# Side-chain replacements in an antibody Fv modelled against ribosomal protein bS6

The target is small ribosomal subunit protein bS6 from a candidate-phylum bacterium, and the binder is an antibody Fv.

Target sequence: MKYEIMAIYKNDLGEEGAANLSKKMQEIITSLGAKVVETNFWGRRKFAYEINHSTEGFYDVISIECESSIVAKLRVKLNLLSGLVRYLITAQK

Starting design: VH: EVQLVESGGGLVQPGGSLRLSCAASGFTFSDYIMHWVRQAPGKGLEWVAYIDTDRGSTDYADSVKGRFTISADTSKNTAYLQMNSLRAEDTAVYYCSRLPAEASFGEGFDYWGQGTLVTVSS VL: DIQMTQSPSSLSASVGDRVTITCRASQAILRELAWYQQKPGKAPKLLIYAIDNLESGVPSRFSGSGSGTDFTLTISSLQPEDFATYYCQSEFEGNTFGQGTKVEIK

The two are predicted to dock like this:
């Protein structure tokens, strides 16, 4: 089953910090038995409104392949990940 | 039942001022970003401003920056748009709408008020 | 700022027709694209959010699709109550509406 993860990282991480967090995201994904299919790091972008005391943050899009049971485990890990402001996991159609 | 009710529109001369109100009910006001969107007669929709009712952060469209001020009173569940130095091109129906503050990656504006007409004319 | 361009500006159609309205963004937007319906004298009504999610209470004849910069609203079988103006909106990096598409009875 294919999924897409959209993530926003804290602005104060800076470009290098956000890139490092993107790598950590991929390590968490593979550690749970999911396959990273594609990544697209969009970089720093303006928000439409303030999020987590900032008007900017780093957007990242990670395509993965895994069993649906892994998605719940991934959410648990992501909810504890420092520097991750928001994320959304969607099933690919 | 979610409701948004705009008021305060009317006829005003160029250079004048008006204050619009958006009274909210049926939801937890502090969980939402409040928006103003306007529509000139026969024209499309134009976003005007937002306020995060909890944090107080705001932003404005370039066309109104420096002239309009958005605010909120959480004790009254009401957002306001103070419009100063009004111009003919500010003539429009003004709608308020809402967006969840915890929204991620696009949720749209799910509820809109009925609108209040502002006419700026000599 | 992101610019949203709708096509066509207006169209005439008959009840039962399949109607397609397109919206093009000046740059890629993630999934932060919404569609609204507006009837004369009324406030806009949210139809679709995040490209393809149908808002509660909206008939299933409405659907959204697209990615990147190109997005489509489809009405599979036009009904009398669907004659209205339709707007797309980007929520990415700001709030920008398309200029609208008026759907008229033929």

All structures and binding changes described here come from computation, and none has been checked by experiment. Numbering is sequential along each chain. Binder residues are marked VH or VL, and unmarked residues belong to the target.

The starting Fv sits across the target's strands and an adjoining loop. On the strands, VH F105 lies against M6, A7, I8, Y59, Y87 and L88, while VL A28, L30 and F92 gather around W42. At the loop, VH I33, Y50 and L99 surround Y49, and VH S57 hydrogen-bonds to E50. Salt bridges join VH D59 to K46 and VL E93 to R45.

Each step is compared with the parent sequence, the best design up to that point.

## VH F105→I + VL A28→L

This pair comes out far behind in the prediction, with no reliable placement of the Fv. Isoleucine in CDR-H3 may cover the hydrophobic patch around M6 and I8 less well than the ring, or leucine in CDR-L1 may crowd W42. The parent sequence stays.

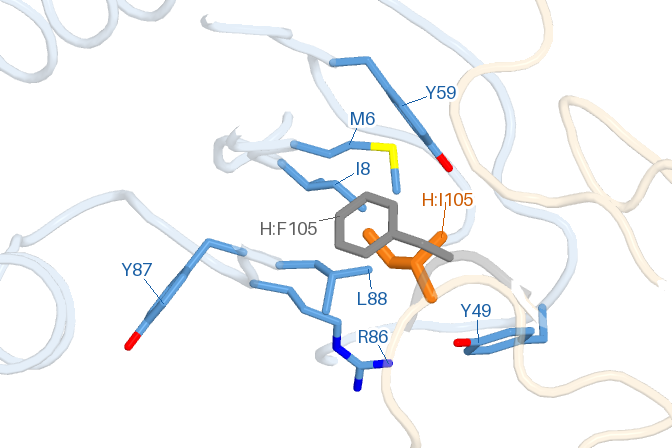
VH F105→I near M6, I8, Y59 and L88, with the old side chain gray, the new one orange and target residues blue. These views use one predicted model apiece and draw its polar contacts as dashes; the text follows the consensus of the predictions, so the two can differ.

## VH A101→L + VL L30→I

The variant is a poorer predicted binder and is dropped. VL I30 keeps W42 and Y59 and adds M6 and V61, while VH L101 preserves the backbone hydrogen bond to R86. However, the K46 salt bridge and the backbone bonds of VH A103 disappear, which may outweigh the gains.

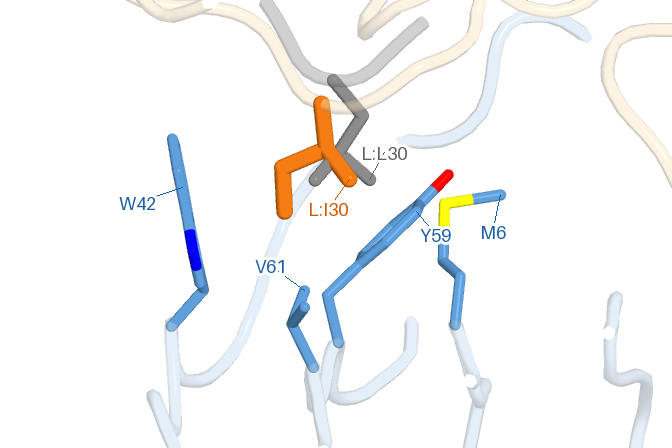
VL L30→I beside M6, W42, Y59 and V61.

## VH R55→T + VL E32→L

These replacements come out ahead in the prediction and enter the parent sequence. In CDR-H2, arginine only grazes E50 and H53, whereas the short threonine rests against E50 and hydrogen-bonds to it as VH S57 loses that bond. VL L32 brushes M6 and Y59, and removing a charge beside this hydrophobic surface may also help.

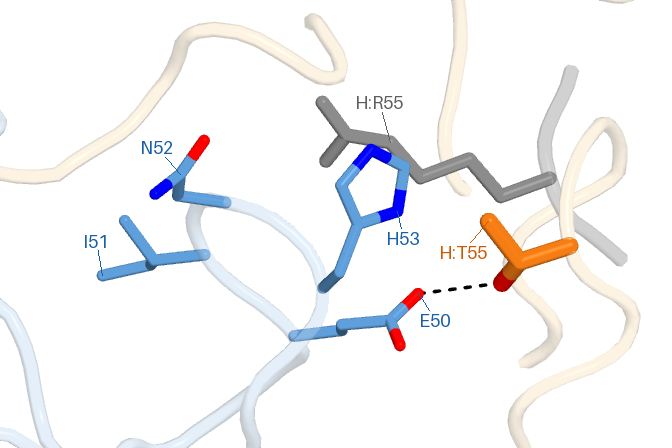
VH R55→T with target E50 and H53.

## VH E102→Y + VL L30→Y

Predicted binding falls sharply, no dependable complex emerges, and both replacements are discarded. VH E102 had only a marginal contact with R86, but VL L30 was nestled among M6, W42 and Y59, where tyrosine may be too large.

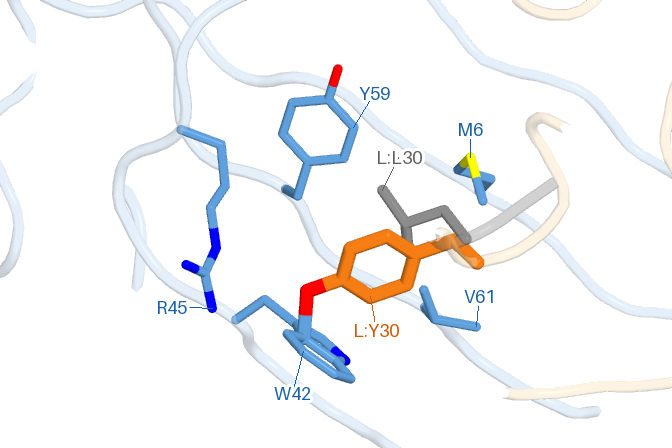
VL L30→Y among M6, W42, Y59 and V61.

## VH Y50→R + VH D59→W + VH L99→F + VL D52→S

This set is a much poorer predicted binder, with an uncertain placement, and is rejected. It alters two side chains that flank Y49 and removes the acidic partner of K46, any of which could be costly. VL D52, in CDR-L2, had no lasting hold on the target.

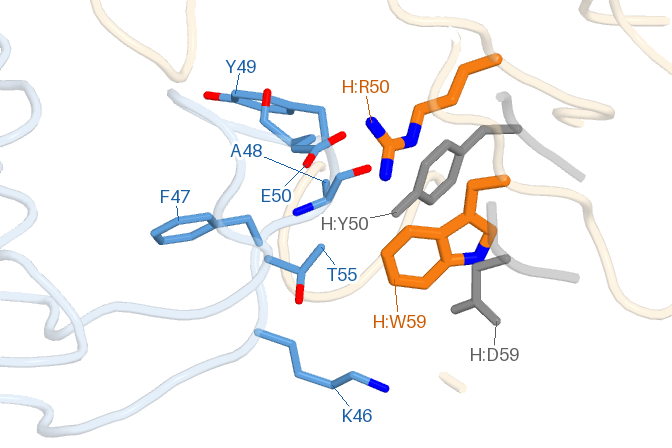
VH Y50→R + VH D59→W near K46, A48, Y49 and E50.

## VH D59→W + VH A103→F

The pair lands far behind in the prediction and is not kept. The Fv again finds no settled position. Tryptophan cannot replace the salt bridge to K46, and phenylalanine may not fit where the small VH A103 meets Y49.

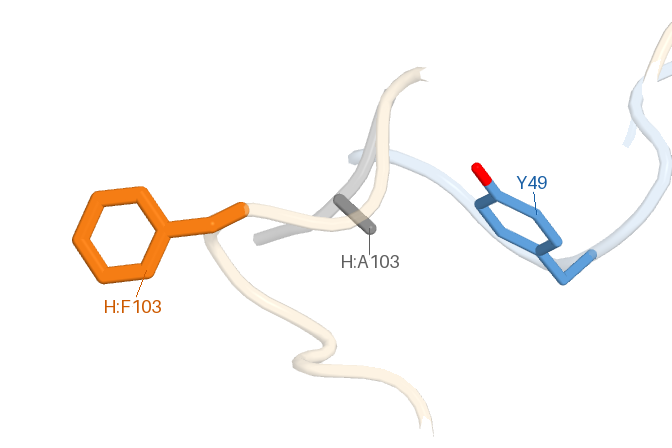
VH A103→F beside Y49, with the variant laid onto the earlier design's pose.

## VH D52→N + VH T53→A + VH S104→L + VL L30→I

The combination comes out behind in the prediction, leaving the parent sequence unchanged. VH N52 turns a like-charge approach to E50 into a hydrogen bond, VH A53 stays off the target, and VL I30 keeps leucine's partners. VH L104 gives up serine's contacts with I51 and R86, and Y49 loses VH A103 and a hydrogen bond from VL E91. These losses may mask a benefit at E50.

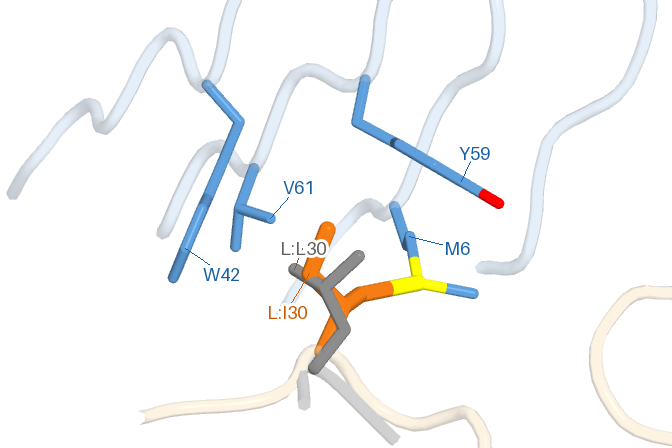
VL L30→I against M6, W42, Y59 and V61.

## VH D52→N + VH P100→D + VH A103→G + VH E107→P

The result is a better predicted binder, and all four replacements are carried forward. Neutral VH N52 again hydrogen-bonds to E50, plausibly relieving repulsion between two acids. In CDR-H3, the backbones of VH G103 and A101 bond to R86. VH D100 makes no persistent contact and VH P107 only skims Y49, so any effect of theirs may come through loop shape. No single replacement can be credited.

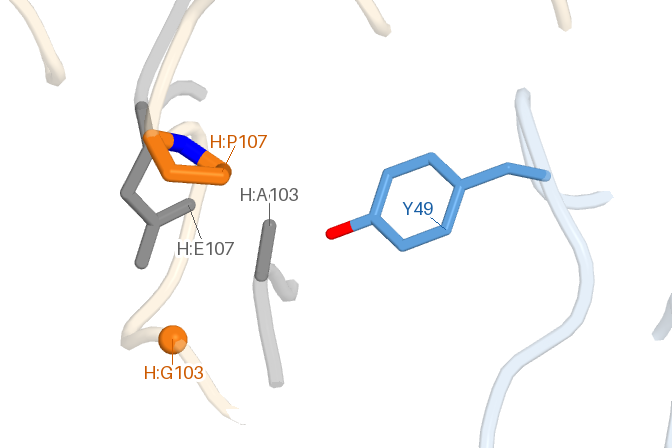
VH A103→G + VH E107→P near Y49.

## VL L32→Y + VL E91→N

This variant falls behind in the prediction and is set aside. VL Y32 adds a hydrogen bond to Y59, and VL N91 in CDR-L3 sits more firmly against Y49. VL F92 loses R45, but otherwise the contacts do little to explain the decline.

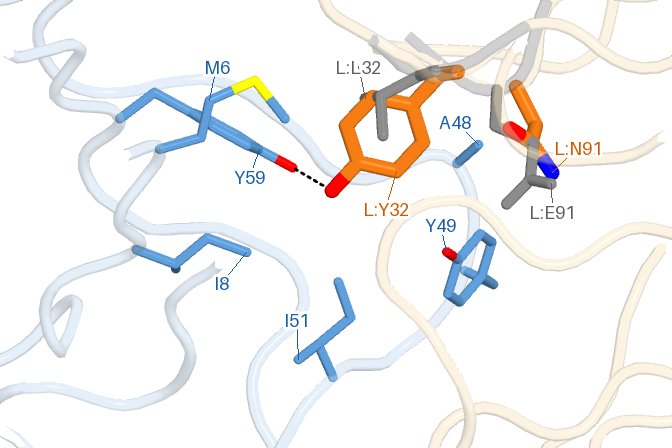
VL L32→Y + VL E91→N with A48, Y49 and Y59.

## VH Y50→Q + VL L32→I

These replacements give a far poorer predicted binder and are not retained. The VH Y50 ring lay against A48 and Y49, and the residue bonded to the E50 backbone; glutamine offers only a bond to the A48 backbone. Losing that aromatic surface is a likely cost. VL I32 still meets Y59, although VL R31 loses M6 and VL F92 loses R45.

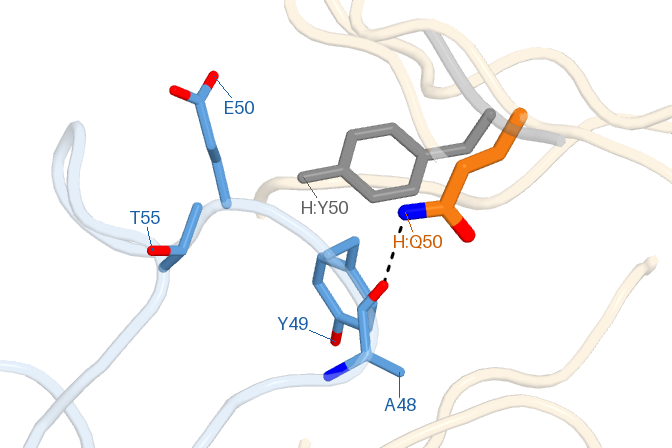
VH Y50→Q beside A48, Y49 and E50.

## VH G103→S + VH S104→M

The pair comes out about level in the prediction, so the parent sequence stands. VH S103 keeps the backbone bond to R86, while VH M104 trades its own for glancing contacts with R86 and L88. The tip of CDR-H3 appears to tolerate some variation.

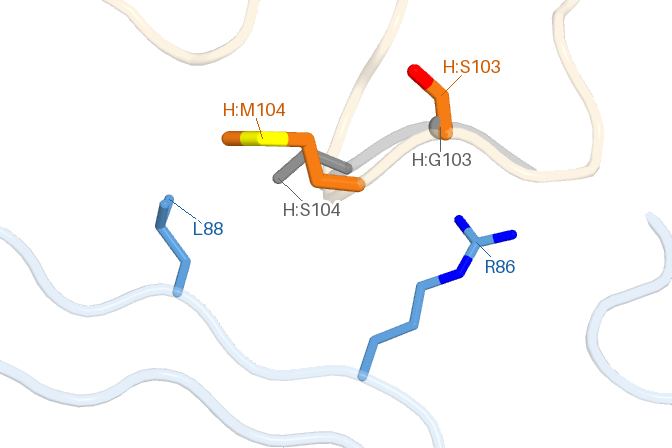
VH G103→S + VH S104→M next to R86 and L88.

## VH L99→Y + VH S104→M + VL A28→Y + VL L32→I

The set finishes far behind in the prediction and is discarded. VH Y99 adds a hydrogen bond to Y49, VH M104 exchanges its R86 bond for contact with L88, VL Y28 stays against W42, and VL I32 adds M6. These contacts do not account for the drop. Because VH M104 was tolerated in the previous step, the other three are likelier causes.

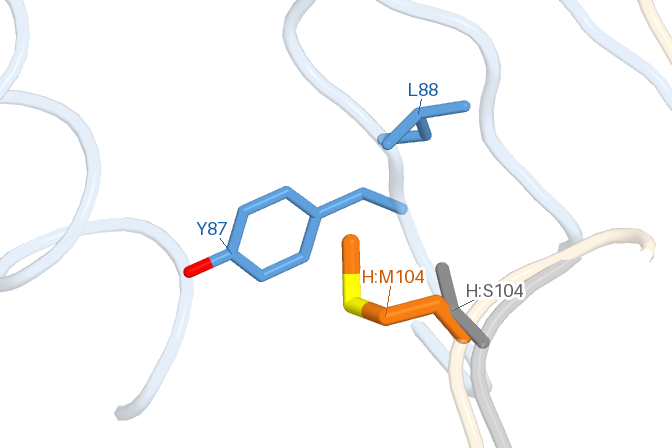
VH S104→M near Y87 and L88.

## VH F105→M + VL N53→K

The variant is a better predicted binder and becomes the parent sequence. Methionine keeps M6, A7, I8, R86 and Y87 but releases Y59 and L88. VL K53 reaches L88 from CDR-L2, where asparagine had no regular contact. A flexible, unbranched side chain may suit the hydrophobic patch, with lysine covering its edge, but the two effects are not separated.

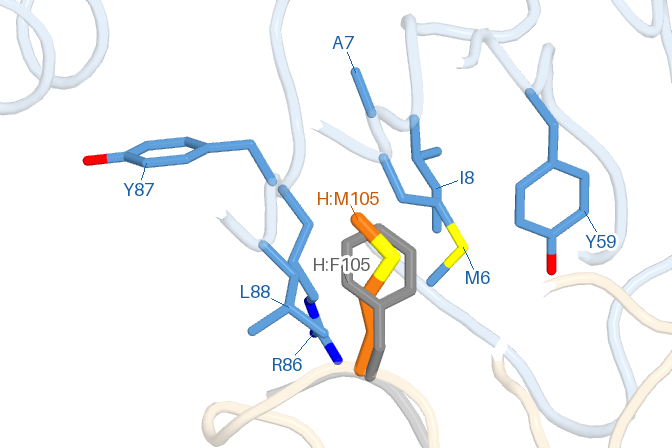
VH F105→M among M6, A7, I8, Y59, R86, Y87 and L88.

## VH T55→H + VL E93→Y

This pair comes out far behind in the prediction and is dropped. VH H55 keeps E50 and adds a hydrogen bond to H53. VL Y93 still touches R45, but a neutral hydrogen bond replaces the salt bridge. The lost charge pairing may matter more than the added contacts.

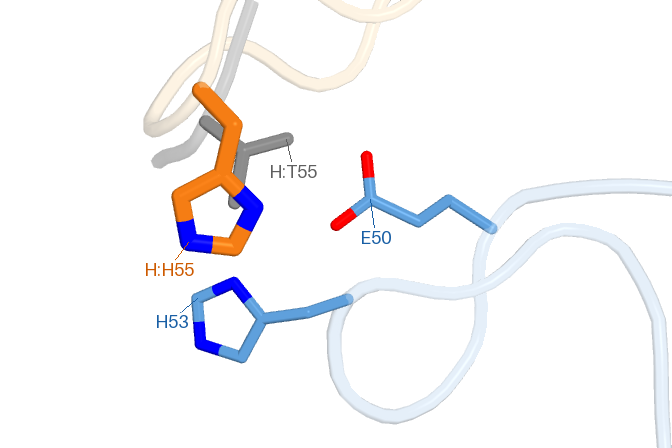
VH T55→H with E50 and H53.

## VH T55→Y + VL E91→V

A poorer predicted binder results, and neither replacement is kept. VH Y55 leaves E50 for H53, although VH S57 picks up a bond to E50. VL V91 loses a faint contact with Y49. As with histidine, reaching H53 from VH position 55 brings no evident benefit.

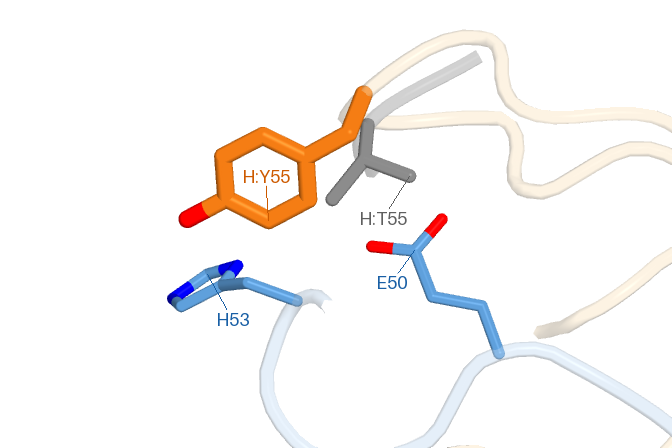
VH T55→Y beside E50 and H53.

## VH M105→Y + VL L32→V

The prediction puts this variant far behind, and the parent sequence is retained. VH Y105 shifts toward I51 and Y59, abandoning M6, A7 and Y87, perhaps because its hydroxyl is ill suited to that patch. The shorter VL V32 no longer reaches Y59.

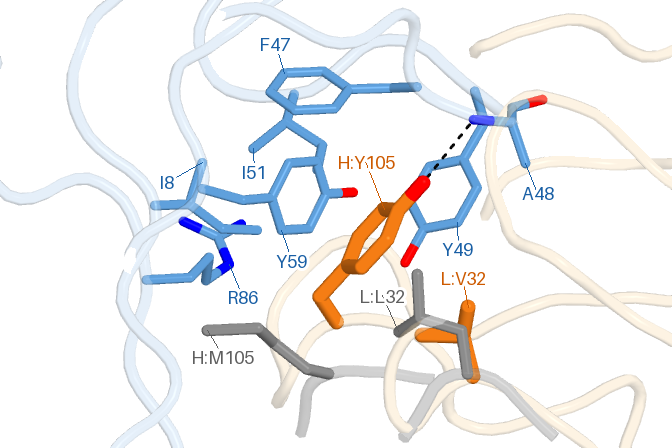
VH M105→Y + VL L32→V near I8, I51, Y59 and R86.

## VH N52→S + VH M105→F + VL L32→A + VL E91→Q

The combination is a poorer predicted binder and is not adopted. VH S52 still bonds to E50, VH F105 regains Y59 and L88, and VL Q91 merely brushes A48. VL A32 loses Y59, VL K53 loses L88, and VL R31 loses its hydrogen bond to T90. The weakened VL contacts may explain the decline.

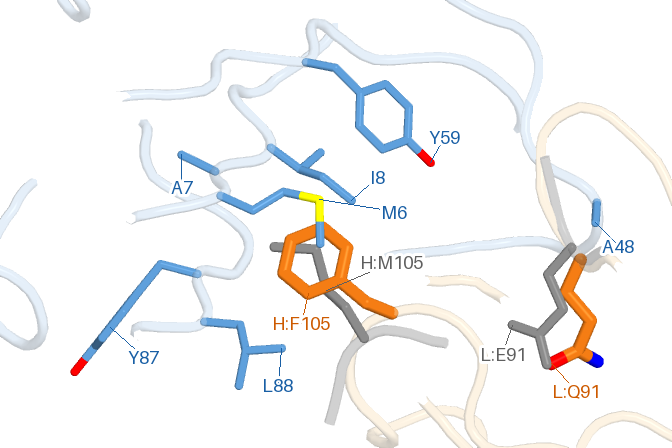
VH M105→F + VL E91→Q with M6, I8, A48, Y59 and L88.

## VH L99→V + VL R31→N

These replacements come out far behind in the prediction and are rejected. VH V99 still touches Y49. VL N31 keeps M6 but appears too short to reach T90 as arginine did, and VL K53 loses L88. Either shortened side chain could contribute.

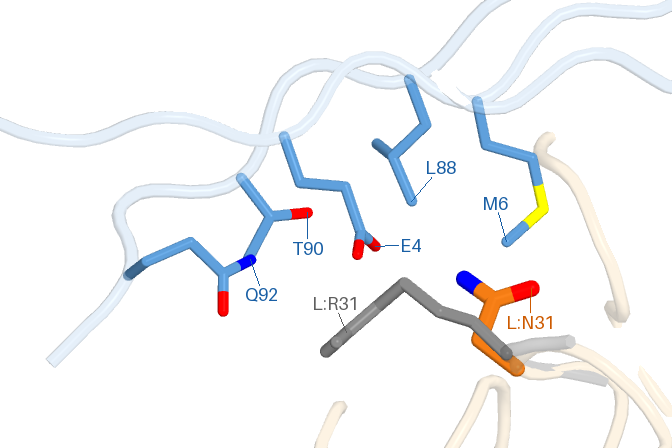
VL R31→N near M6, L88 and T90.

## The resulting design

The best design overall carries VH D52→N + R55→T + P100→D + A103→G + F105→M + E107→P and VL E32→L + N53→K. It is a far better predicted binder than the starting design, and its interface is modelled with confidence.

Final design: VH: EVQLVESGGGLVQPGGSLRLSCAASGFTFSDYIMHWVRQAPGKGLEWVAYINTDTGSTDYADSVKGRFTISADTSKNTAYLQMNSLRAEDTAVYYCSRLDAEGSMGPGFDYWGQGTLVTVSS VL: DIQMTQSPSSLSASVGDRVTITCRASQAILRLLAWYQQKPGKAPKLLIYAIDKLESGVPSRFSGSGSGTDFTLTISSLQPEDFATYYCQSEFEGNTFGQGTKVEIK

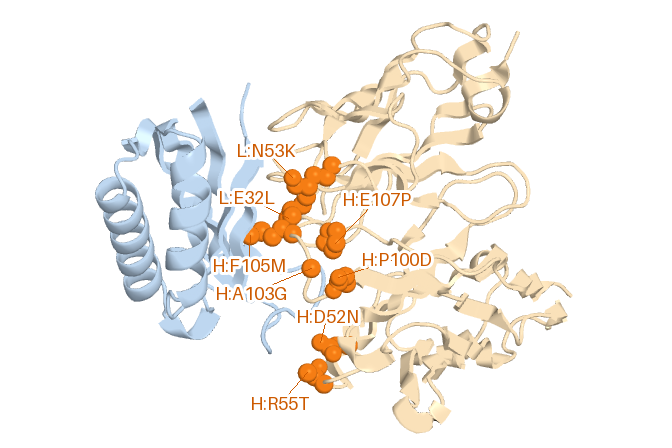
The whole final complex, with the target pale blue, the binder pale orange and side chains that differ from the start as orange spheres.

## What the predictions favor against bS6

Because every step combines replacements, preferences at single positions are inferences.

On the strands, the predictions favor close-fitting nonpolar side chains: methionine at VH 105 over M6, A7 and I8, leucine at VL 30 and 32 beside Y59, and VL A28 and F92 against W42. Long side chains at VL R31 and K53 extend the interface to T90 and L88, and the CDR-H3 backbone bonds to R86.

At the loop, they favor VH I33, Y50 and L99 around Y49, with compact, neutral hydrogen-bond donors at VH 52 and 55 facing E50. Acids at VH 59 and VL 93 complement K46 and R45.

The changes to avoid are removing those acids, placing an acid beside E50, or putting rings at VH 55 or 103. Every variant that replaces VH Y50, VH L99, VL L30 or VL L32 also falls behind, as do those with isoleucine or tyrosine at VH 105. Extra contacts alone are no reliable sign of better predicted binding.